Mutating a nanobody against a Lactobacillaceae HTH hxlR-type domain-containing protein

The target, an HTH hxlR-type domain-containing protein from Lactobacillaceae: MIENKKALSETNVITALSTLKGKWIIPILIQICAGNIHFGTLLRSVPNINPRSLAHSLKFLENEGVLQKEDCHTIPPKFAYHLTPKGNALKPILHALDDWTNDYH

The starting nanobody, numbered sequentially like the target: EVQLVESGGGLVQPGGSLRLSCAASGRTSGIVRMGWFRQAPGQEREFVALIILSDGPTDYSDSAKGRFTISRDNAKNTVYLQMNSLKPEDTGVYFCAAYDDNGEEPDYWGQGTQVTVSS

Computed backbone of the complex, before any changes:
Amino acid sequence: MIENKKALSETNVITALSTLKGKWIIPILIQICAGNIHFGTLLRSVPNINPRSLAHSLKFLENEGVLQKEDCHTIPPKFAYHLTPKGNALKPILHALDDWTNDYH
Amino acid sequence: EVQLVESGGGLVQPGGSLRLSCAASGRTSGIVRMGWFRQAPGQEREFVALIILSDGPTDYSDSAKGRFTISRDNAKNTVYLQMNSLKPEDTGVYFCAAYDDNGEEPDYWGQGTQVTVSS
């Protein structure tokens, strides 16, 4: 039995890459997966990021539907950033890219 | 509306110290970060330091690291900038800034306080 392979959509693949291409996007996603979900802890945990770049990247990921911001209801205010279902679906994709790089250099 | 009032500027010799204060008043319950910027004549405003008010993480410009310390007193809605080992290059107007969201740019600015480092 021969399985029919679906043709790749150039538009879809380029769109996915454009979501991930920012200098800070993958580093931020890695830290959120590790439990660093607040602005302050992200600022400490993502090497060499500054607050303006962090703010820009978090807004971008929120606008892309990858992250959702939650009000923690504190004074002063504190927000938590969580992966959405769309964001969680990126995890196996990132693992596949990591595996491919590891396997083929 | 949030109002920011700076104090503590002045004239100091190279190697000296100053402590700046910024008191926030008005609708301050939404402020997430506060910080300091400075501006020398003919130059753009440049970042100096900031502090995340809820849990205390800080960030500094390269020129401020090791010499300046930002701190907060949340009960007084006040942040401080301790400036040590001052150099003539630190001369300028120092502006307090506040952020009412995790945005890229400050939402509120103070009027500025002059710092002059000169022999």
């Amino acid at each position: 039995m021969i399985e029919n392979k679906k043709a790749l959509s150039e538009t879809n693949v380029i769109t996915a890459l454009s979501t991930l291409k920012g200098k800070w996007i993958i580093p931020i996603l890695i830290q959120i997966c590790a439990g660093n979900i607040h602005f302050g802890t992200l600022l400490r945990s993502v090497p060499n990021i500054n607050p303006r770049s962090l703010a820009h990247s978090l807004k971008f990921l929120e606008n892309e539907g990858v992250l959702q911001k939650e009000d923690c209801h504190t004074i002063p205010p504190k927000f938590a950033y969580h992966l959405t279902p769309k964001g969680n679906a990126l995890k196996p994709i990132l693992h596949a890219l990591d595996d491919w790089t590891n396997d083929y250099h | 509306e949030v109002q920011l009032v700076e104090s503590g500027g002045g004239l100091v010799q190279p190697g000296g110290s100053l402590r700046l204060s910024c008191a926030a008043s008005g609708r301050t319950s939404g402020i997430v970060r506060m910080g300091w910027f400075r501006q020398a004549p003919g130059q753009e405003r440049e970042f100096v330091a900031l502090i995340i008010l809820s849990d205390g993480p800080t960030d500094y410009s390269d020129s401020a690291k090791g010499r300046f310390t930002i701190s907060r007193d949340n009960a007084k809605n006040t942040v401080y900038l301790q400036m040590n080992s001052l150099k003539p290059e630190d001369t300028g107007v120092y502006f307090c800034a506040a952020y009412d969201d995790n945005g890229e740019e400050p939402d509120y600015w103070g009027q500025g306080t002059q710092v002059t480092v000169s022999s």

All structures and binding effects described here are computed predictions, not measurements.

Is pairing Leu50Phe with Ile52Ser harmful or helpful? In the nanobody's CDR2, Leu50 rests against the target's Pro51, and Ile52 against its Phe39. Very harmful, the prediction suggests. The mutant has no reliable placement on the target. Phenylalanine may crowd the proline, or serine may leave Phe39 without a hydrophobic partner.

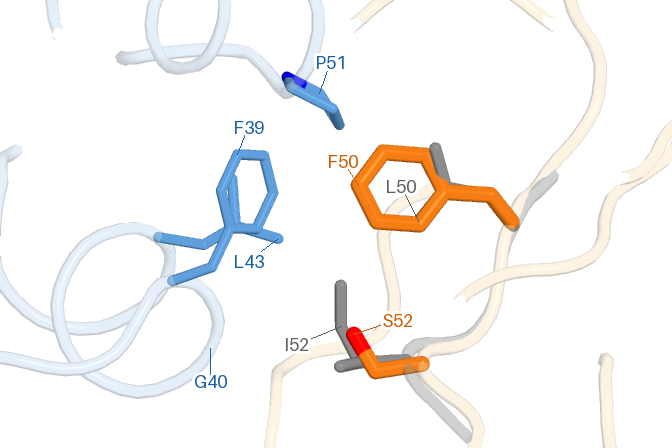
Leu50Phe and Ile52Ser overlaid on the parent's pose near target Phe39 and Pro51, with old side chains gray, new ones orange and target residues blue. Only one of the repeated predictions is pictured each time, with dashes for its possible hydrogen bonds; the description keeps to bonds found in a majority of the models.

Might Ile52Leu with Glu105Ile make this a weaker binder? Ile52 meets target Phe39, while Glu105 in CDR3 forms a salt bridge with target Arg52. Yes, a much weaker one is predicted, again without a dependable pose. Isoleucine cannot make that salt bridge, and leucine branches differently from the residue it replaces, so either could be responsible.

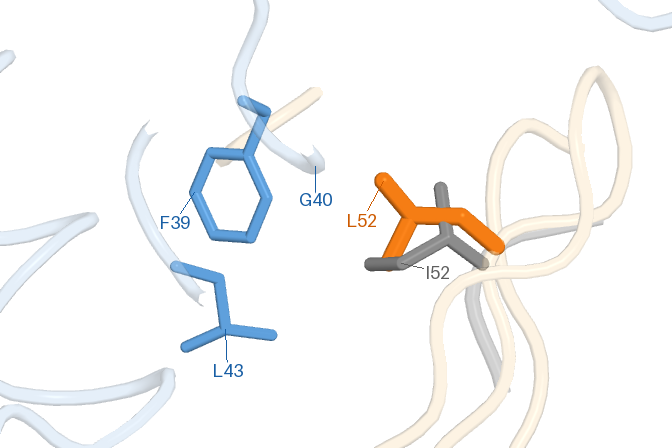
Ile52Leu beside target Phe39, Gly40 and Leu43.

Is binding impaired by Pro57Thr? This CDR2 proline lies against Gly40 and Arg44 in a target helix. Not at all; predicted binding is enhanced, and the mutant becomes the parent. Threonine keeps those contacts and adds a hydrogen bond to Arg44, a likely source of the gain. CDR3 also adjusts: Asp101 reaches target Phe79, and Asn102 leaves target Phe39 and Tyr81 to hydrogen-bond with Lys69.

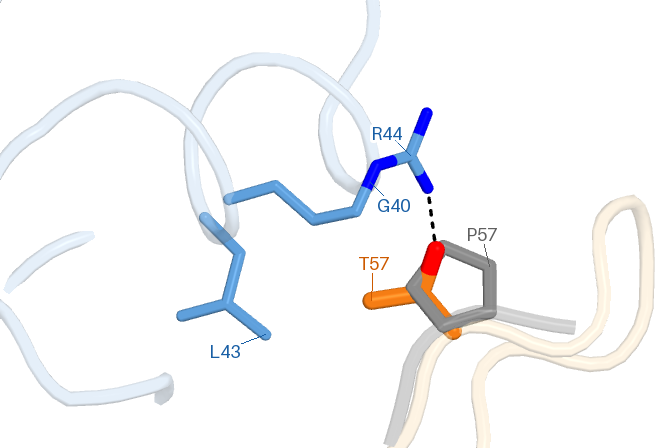
Pro57Thr beside target Gly40, Leu43 and Arg44.

Are Gly56Asp and Asn102Glu harmful or helpful together? Gly56 in CDR2 has no lasting contact with the target, and Asn102 has its hydrogen bond to target Lys69. Helpful, according to the prediction, so both are carried forward. Asp56 makes no lasting contact either, but Glu102 settles against target Phe39, Phe79 and Tyr81, hydrogen-bonding to the tyrosine. Meanwhile, the nanobody's Asp101 loses Lys69 and Phe79, and its framework Asn74 loses Pro76. The glutamate's fit among the rings may explain the gain, though an indirect effect of Asp56 remains possible.

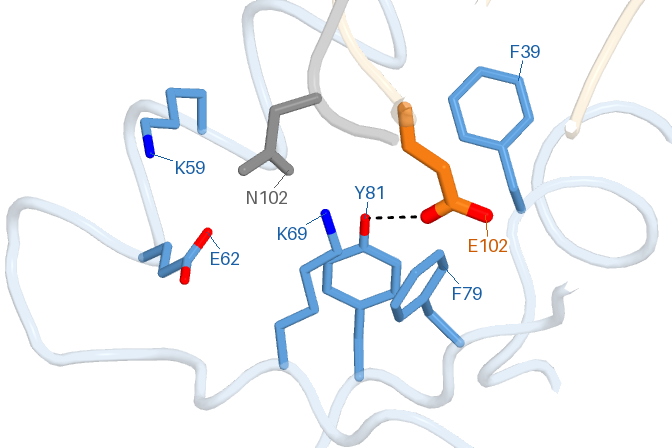
Asn102Glu among target Phe39, Lys69, Phe79 and Tyr81.

I wonder, does Ser54Val weaken the binder? Ser54 in CDR2 touches Lys78 in a target loop. Yes, it is predicted to be far weaker. Valine still touches Lys78, so the contacts do not explain the drop. Perhaps a branched, nonpolar side chain suits this part of CDR2 less well than a small, polar one.

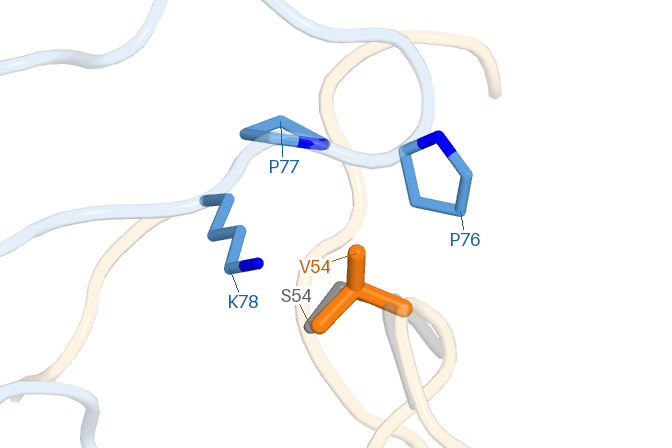
Ser54Val beside target Pro76, Pro77 and Lys78.

Is binding impaired by Leu53Phe plus Ser54Met? These CDR2 neighbours meet the same target loop, Leu53 at Pro76 and Ser54 at Lys78. Yes, severely in the prediction, which yields no trustworthy pose. Both replacements add bulk, and the result fits a preference for serine at 54, although the phenylalanine could contribute.

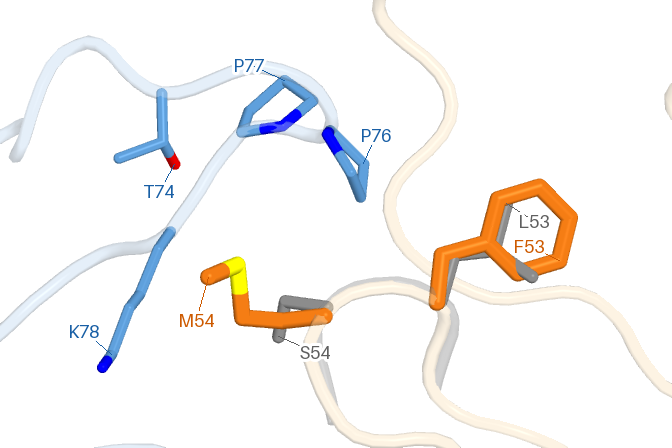
Leu53Phe and Ser54Met beside target Pro76, Pro77 and Lys78.

Is Gly30Glu harmful or helpful? Gly30 in CDR1 only grazes target Pro77. Neither, apparently: predicted binding is about the same, and the parent is kept. Glutamate grazes the proline too, suggesting a peripheral position with room for a side chain but little for it to hold.

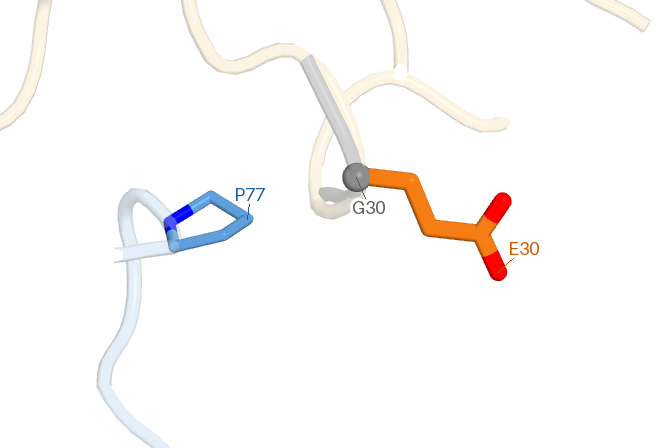
Gly30Glu near target Pro77.

Would Leu50Phe with Glu104Thr give a weaker binder? Leu50 touches target Pro51. Glu104 in CDR3 lies along target Arg52, Ala55 and His56, with a salt bridge to the arginine and a hydrogen bond to the histidine. Yes, the modelled binding is much weaker. Phe50 keeps Pro51 and adds target Leu43, but Thr104 merely touches Arg52. Threonine probably lacks the reach and charge this helix calls for, though Phe50, present in an earlier poor mutant, is also suspect.

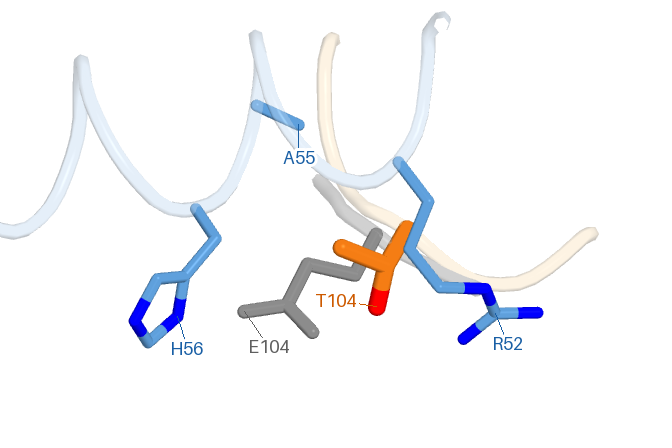
Glu104Thr beside target Arg52, Ala55 and His56.

Is binding impaired by Leu53Phe and Thr57His? Leu53 leans on target Pro76, while Thr57 contacts target Gly40, Leu43 and Arg44 and hydrogen-bonds to the arginine. Yes, predicted binding is greatly impaired. Phe53 keeps Pro76, but His57 loses Leu43 and the hydrogen bond. New contacts from the nanobody's Phe47 to Pro51 and its Asp59 to Leu43 do not compensate. Histidine may fit the helix poorly, although the effect of Phe53 cannot be separated out.

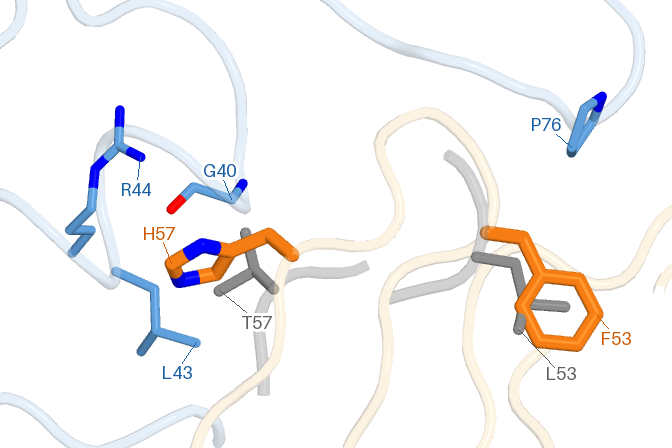
Leu53Phe and Thr57His near target Gly40, Leu43, Arg44 and Pro76.

Is combining Asp59Tyr with Glu102Leu harmful or helpful? Asp59 in CDR2 touches target Pro51, and Glu102 sits among target Phe39, Phe79 and Tyr81, hydrogen-bonded to the last. Very harmful, by prediction, and no convincing pose emerges. Tyrosine may be too large beside Pro51, or leucine may sit badly where a polar group met the Tyr81 hydroxyl.

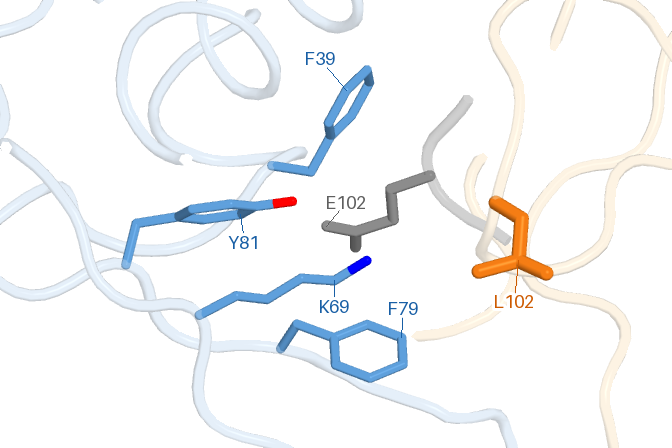
Glu102Leu overlaid on the parent's pose near target Phe39, Lys69, Phe79 and Tyr81.

Could you tell me whether Thr57Asp with Asp59Val weakens the binder? Thr57 spans target Gly40, Leu43 and Arg44, hydrogen-bonding to Arg44, and Asp59 meets target Pro51. Yes, a far weaker binder is expected. Val59 touches Leu43 as well as Pro51. Asp57 forms a salt bridge with Arg44 but gives up Gly40 and Leu43, while the nanobody's Asp55 loses its own bridge to that arginine. The aspartates may be competing for one partner, though the valine could also be costly.

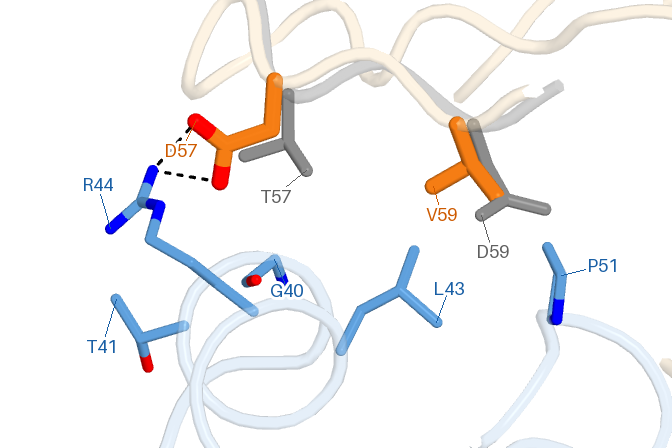
Thr57Asp and Asp59Val near target Gly40, Leu43, Arg44 and Pro51.

Is binding impaired by Gly30Lys plus Glu102Pro? Gly30 brushes target Pro77, and Glu102 has its aromatic neighbours and hydrogen bond to target Tyr81. No, predicted binding is roughly preserved, and the parent stays. Lys30 remains peripheral, while Pro102 leaves the rings and just skims target Ala55. The nanobody's Asp101 regains Phe79 and its salt bridge with Lys69, and Glu105 moves against Arg52 as Glu104 loses close contact with Arg52 and Ala55. This rearrangement of CDR3 may offset what Glu102 supplied.

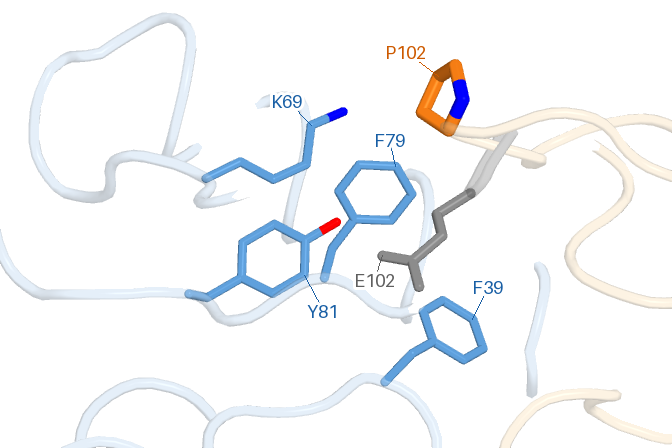
Glu102Pro near target Phe39, Lys69, Phe79 and Tyr81.

Is Gly103Asp harmful or helpful? Gly103 in CDR3 makes only glancing contact with target Ala55. Neither, as far as the prediction shows, so it is not kept. Aspartate is just as marginal there. The nanobody's Asp101 gains a salt bridge with target Lys69 while Glu104 loses Ala55, changes that may cancel.

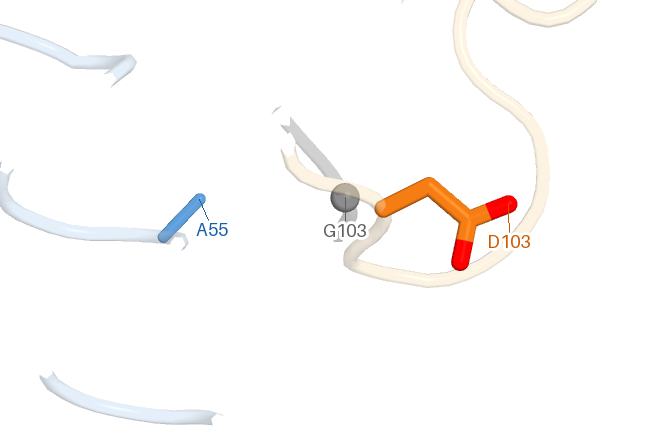
Gly103Asp near target Ala55.

Does restoring the starting residues with Thr57Pro and Glu102Asn make a weaker binder? Thr57 holds target Gly40, Leu43 and Arg44, and Glu102 holds target Phe39, Phe79 and Tyr81, each with a hydrogen bond. Yes, much weaker in the prediction. Pro57 retains only Gly40, and Asn102 keeps Phe39 and the bond to Tyr81 but loses Phe79. The nanobody's Asp55 switches its salt bridge from Arg44 to Lys78, Val32 gains Phe79, and Glu104 loses close contact with Arg52. Since threonine alone improved on proline earlier, loosening the hold on Arg44 probably explains part of the drop.

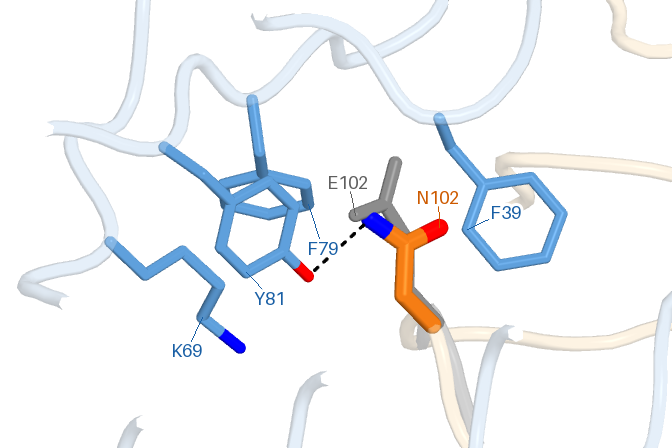
Glu102Asn among target Phe39, Lys69, Phe79 and Tyr81.

Is binding impaired by Val32Ala with Glu102Asp? Val32 in CDR1 rests on target Pro77, and Glu102 lies against target Phe39, Phe79 and Tyr81, bonding to the tyrosine. On the contrary, predicted binding improves, and this mutant is the new parent. Both shorter residues keep their contacts, hydrogen bond included. The nanobody's Asp101 gains Phe79, while Glu104 loses Ala55. Smaller side chains may let the loops seat more comfortably, but neither mutation can be credited alone.

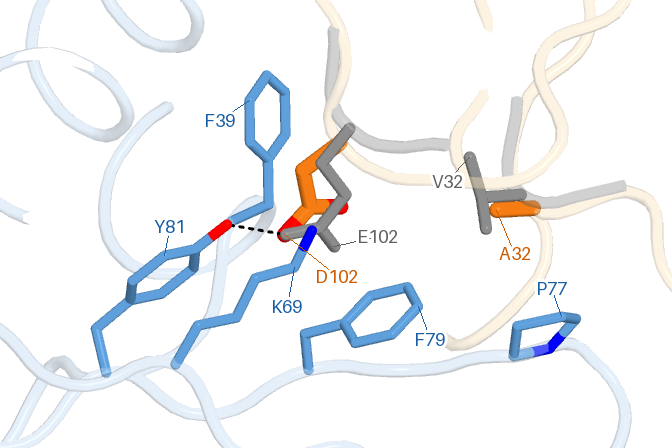
Val32Ala and Glu102Asp near target Phe39, Pro77, Phe79 and Tyr81.

Are Ser54Ile and Asp102Phe harmful or helpful? Ser54 touches target Lys78, and Asp102 meets target Phe39, Phe79 and Tyr81, hydrogen-bonding to Tyr81. Very harmful, the modelling indicates, with no credible pose. Isoleucine resembles the valine that was costly by itself at 54, and phenylalanine may overcrowd the target's rings while forfeiting the hydrogen bond.

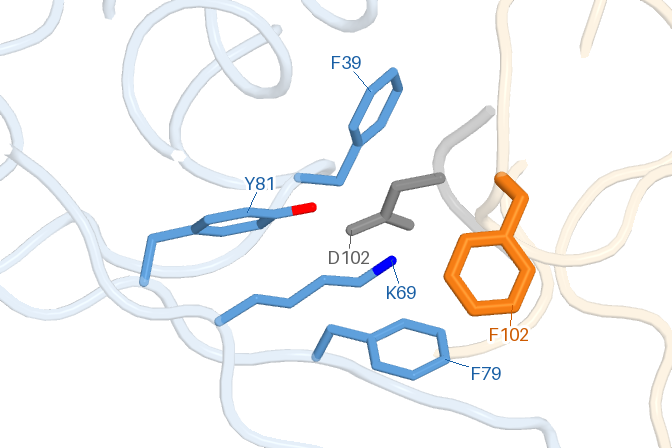
Asp102Phe overlaid on the parent's pose near target Phe39, Lys69, Phe79 and Tyr81.

The best design carries Val32Ala, Gly56Asp, Pro57Thr and Asn102Asp. It has a confidently modelled interface and is predicted to bind far better than the start.

Its sequence: EVQLVESGGGLVQPGGSLRLSCAASGRTSGIARMGWFRQAPGQEREFVALIILSDDTTDYSDSAKGRFTISRDNAKNTVYLQMNSLKPEDTGVYFCAAYDDDGEEPDYWGQGTQVTVSS

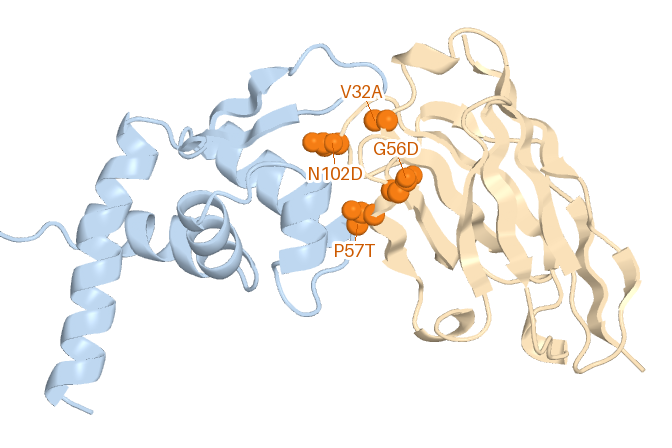
The final complex, with the target pale blue, the nanobody pale orange and side chains that differ from the start as orange spheres.

What does this target want from a binder? The predictions favor a small hydrogen-bonding residue, Thr57, against target Gly40 and Arg44, with the nanobody's Asp55 supplying the salt bridge to that arginine. In CDR3 they favor acids: Asp102 among target Phe39, Phe79 and Tyr81, Asp101 beside Phe79, Glu104 reaching Arg52 and His56, and Glu105 also pairing with Arg52. Position 102 has some latitude, since a proline mutant held level.

The favored design also keeps aliphatic Leu50, Ile52 and Leu53 against target Pro51, Phe39 and Pro76 respectively, with Arg33 on Phe39, Asp59 by Leu43 and Pro51, and a small Ala32 on Pro77. These preferences are less certain, as those positions were changed only in pairs or not at all. Nanobody positions 30 and 103 appear tolerant but offer little.

The predictions argue most directly against replacing Ser54 with a larger hydrophobic residue. Mutants with aromatics at 50, 53, 57, 59 or 102, an extra acid at 57, or no acid at 104 or 105 also fare much worse, though always alongside a second mutation.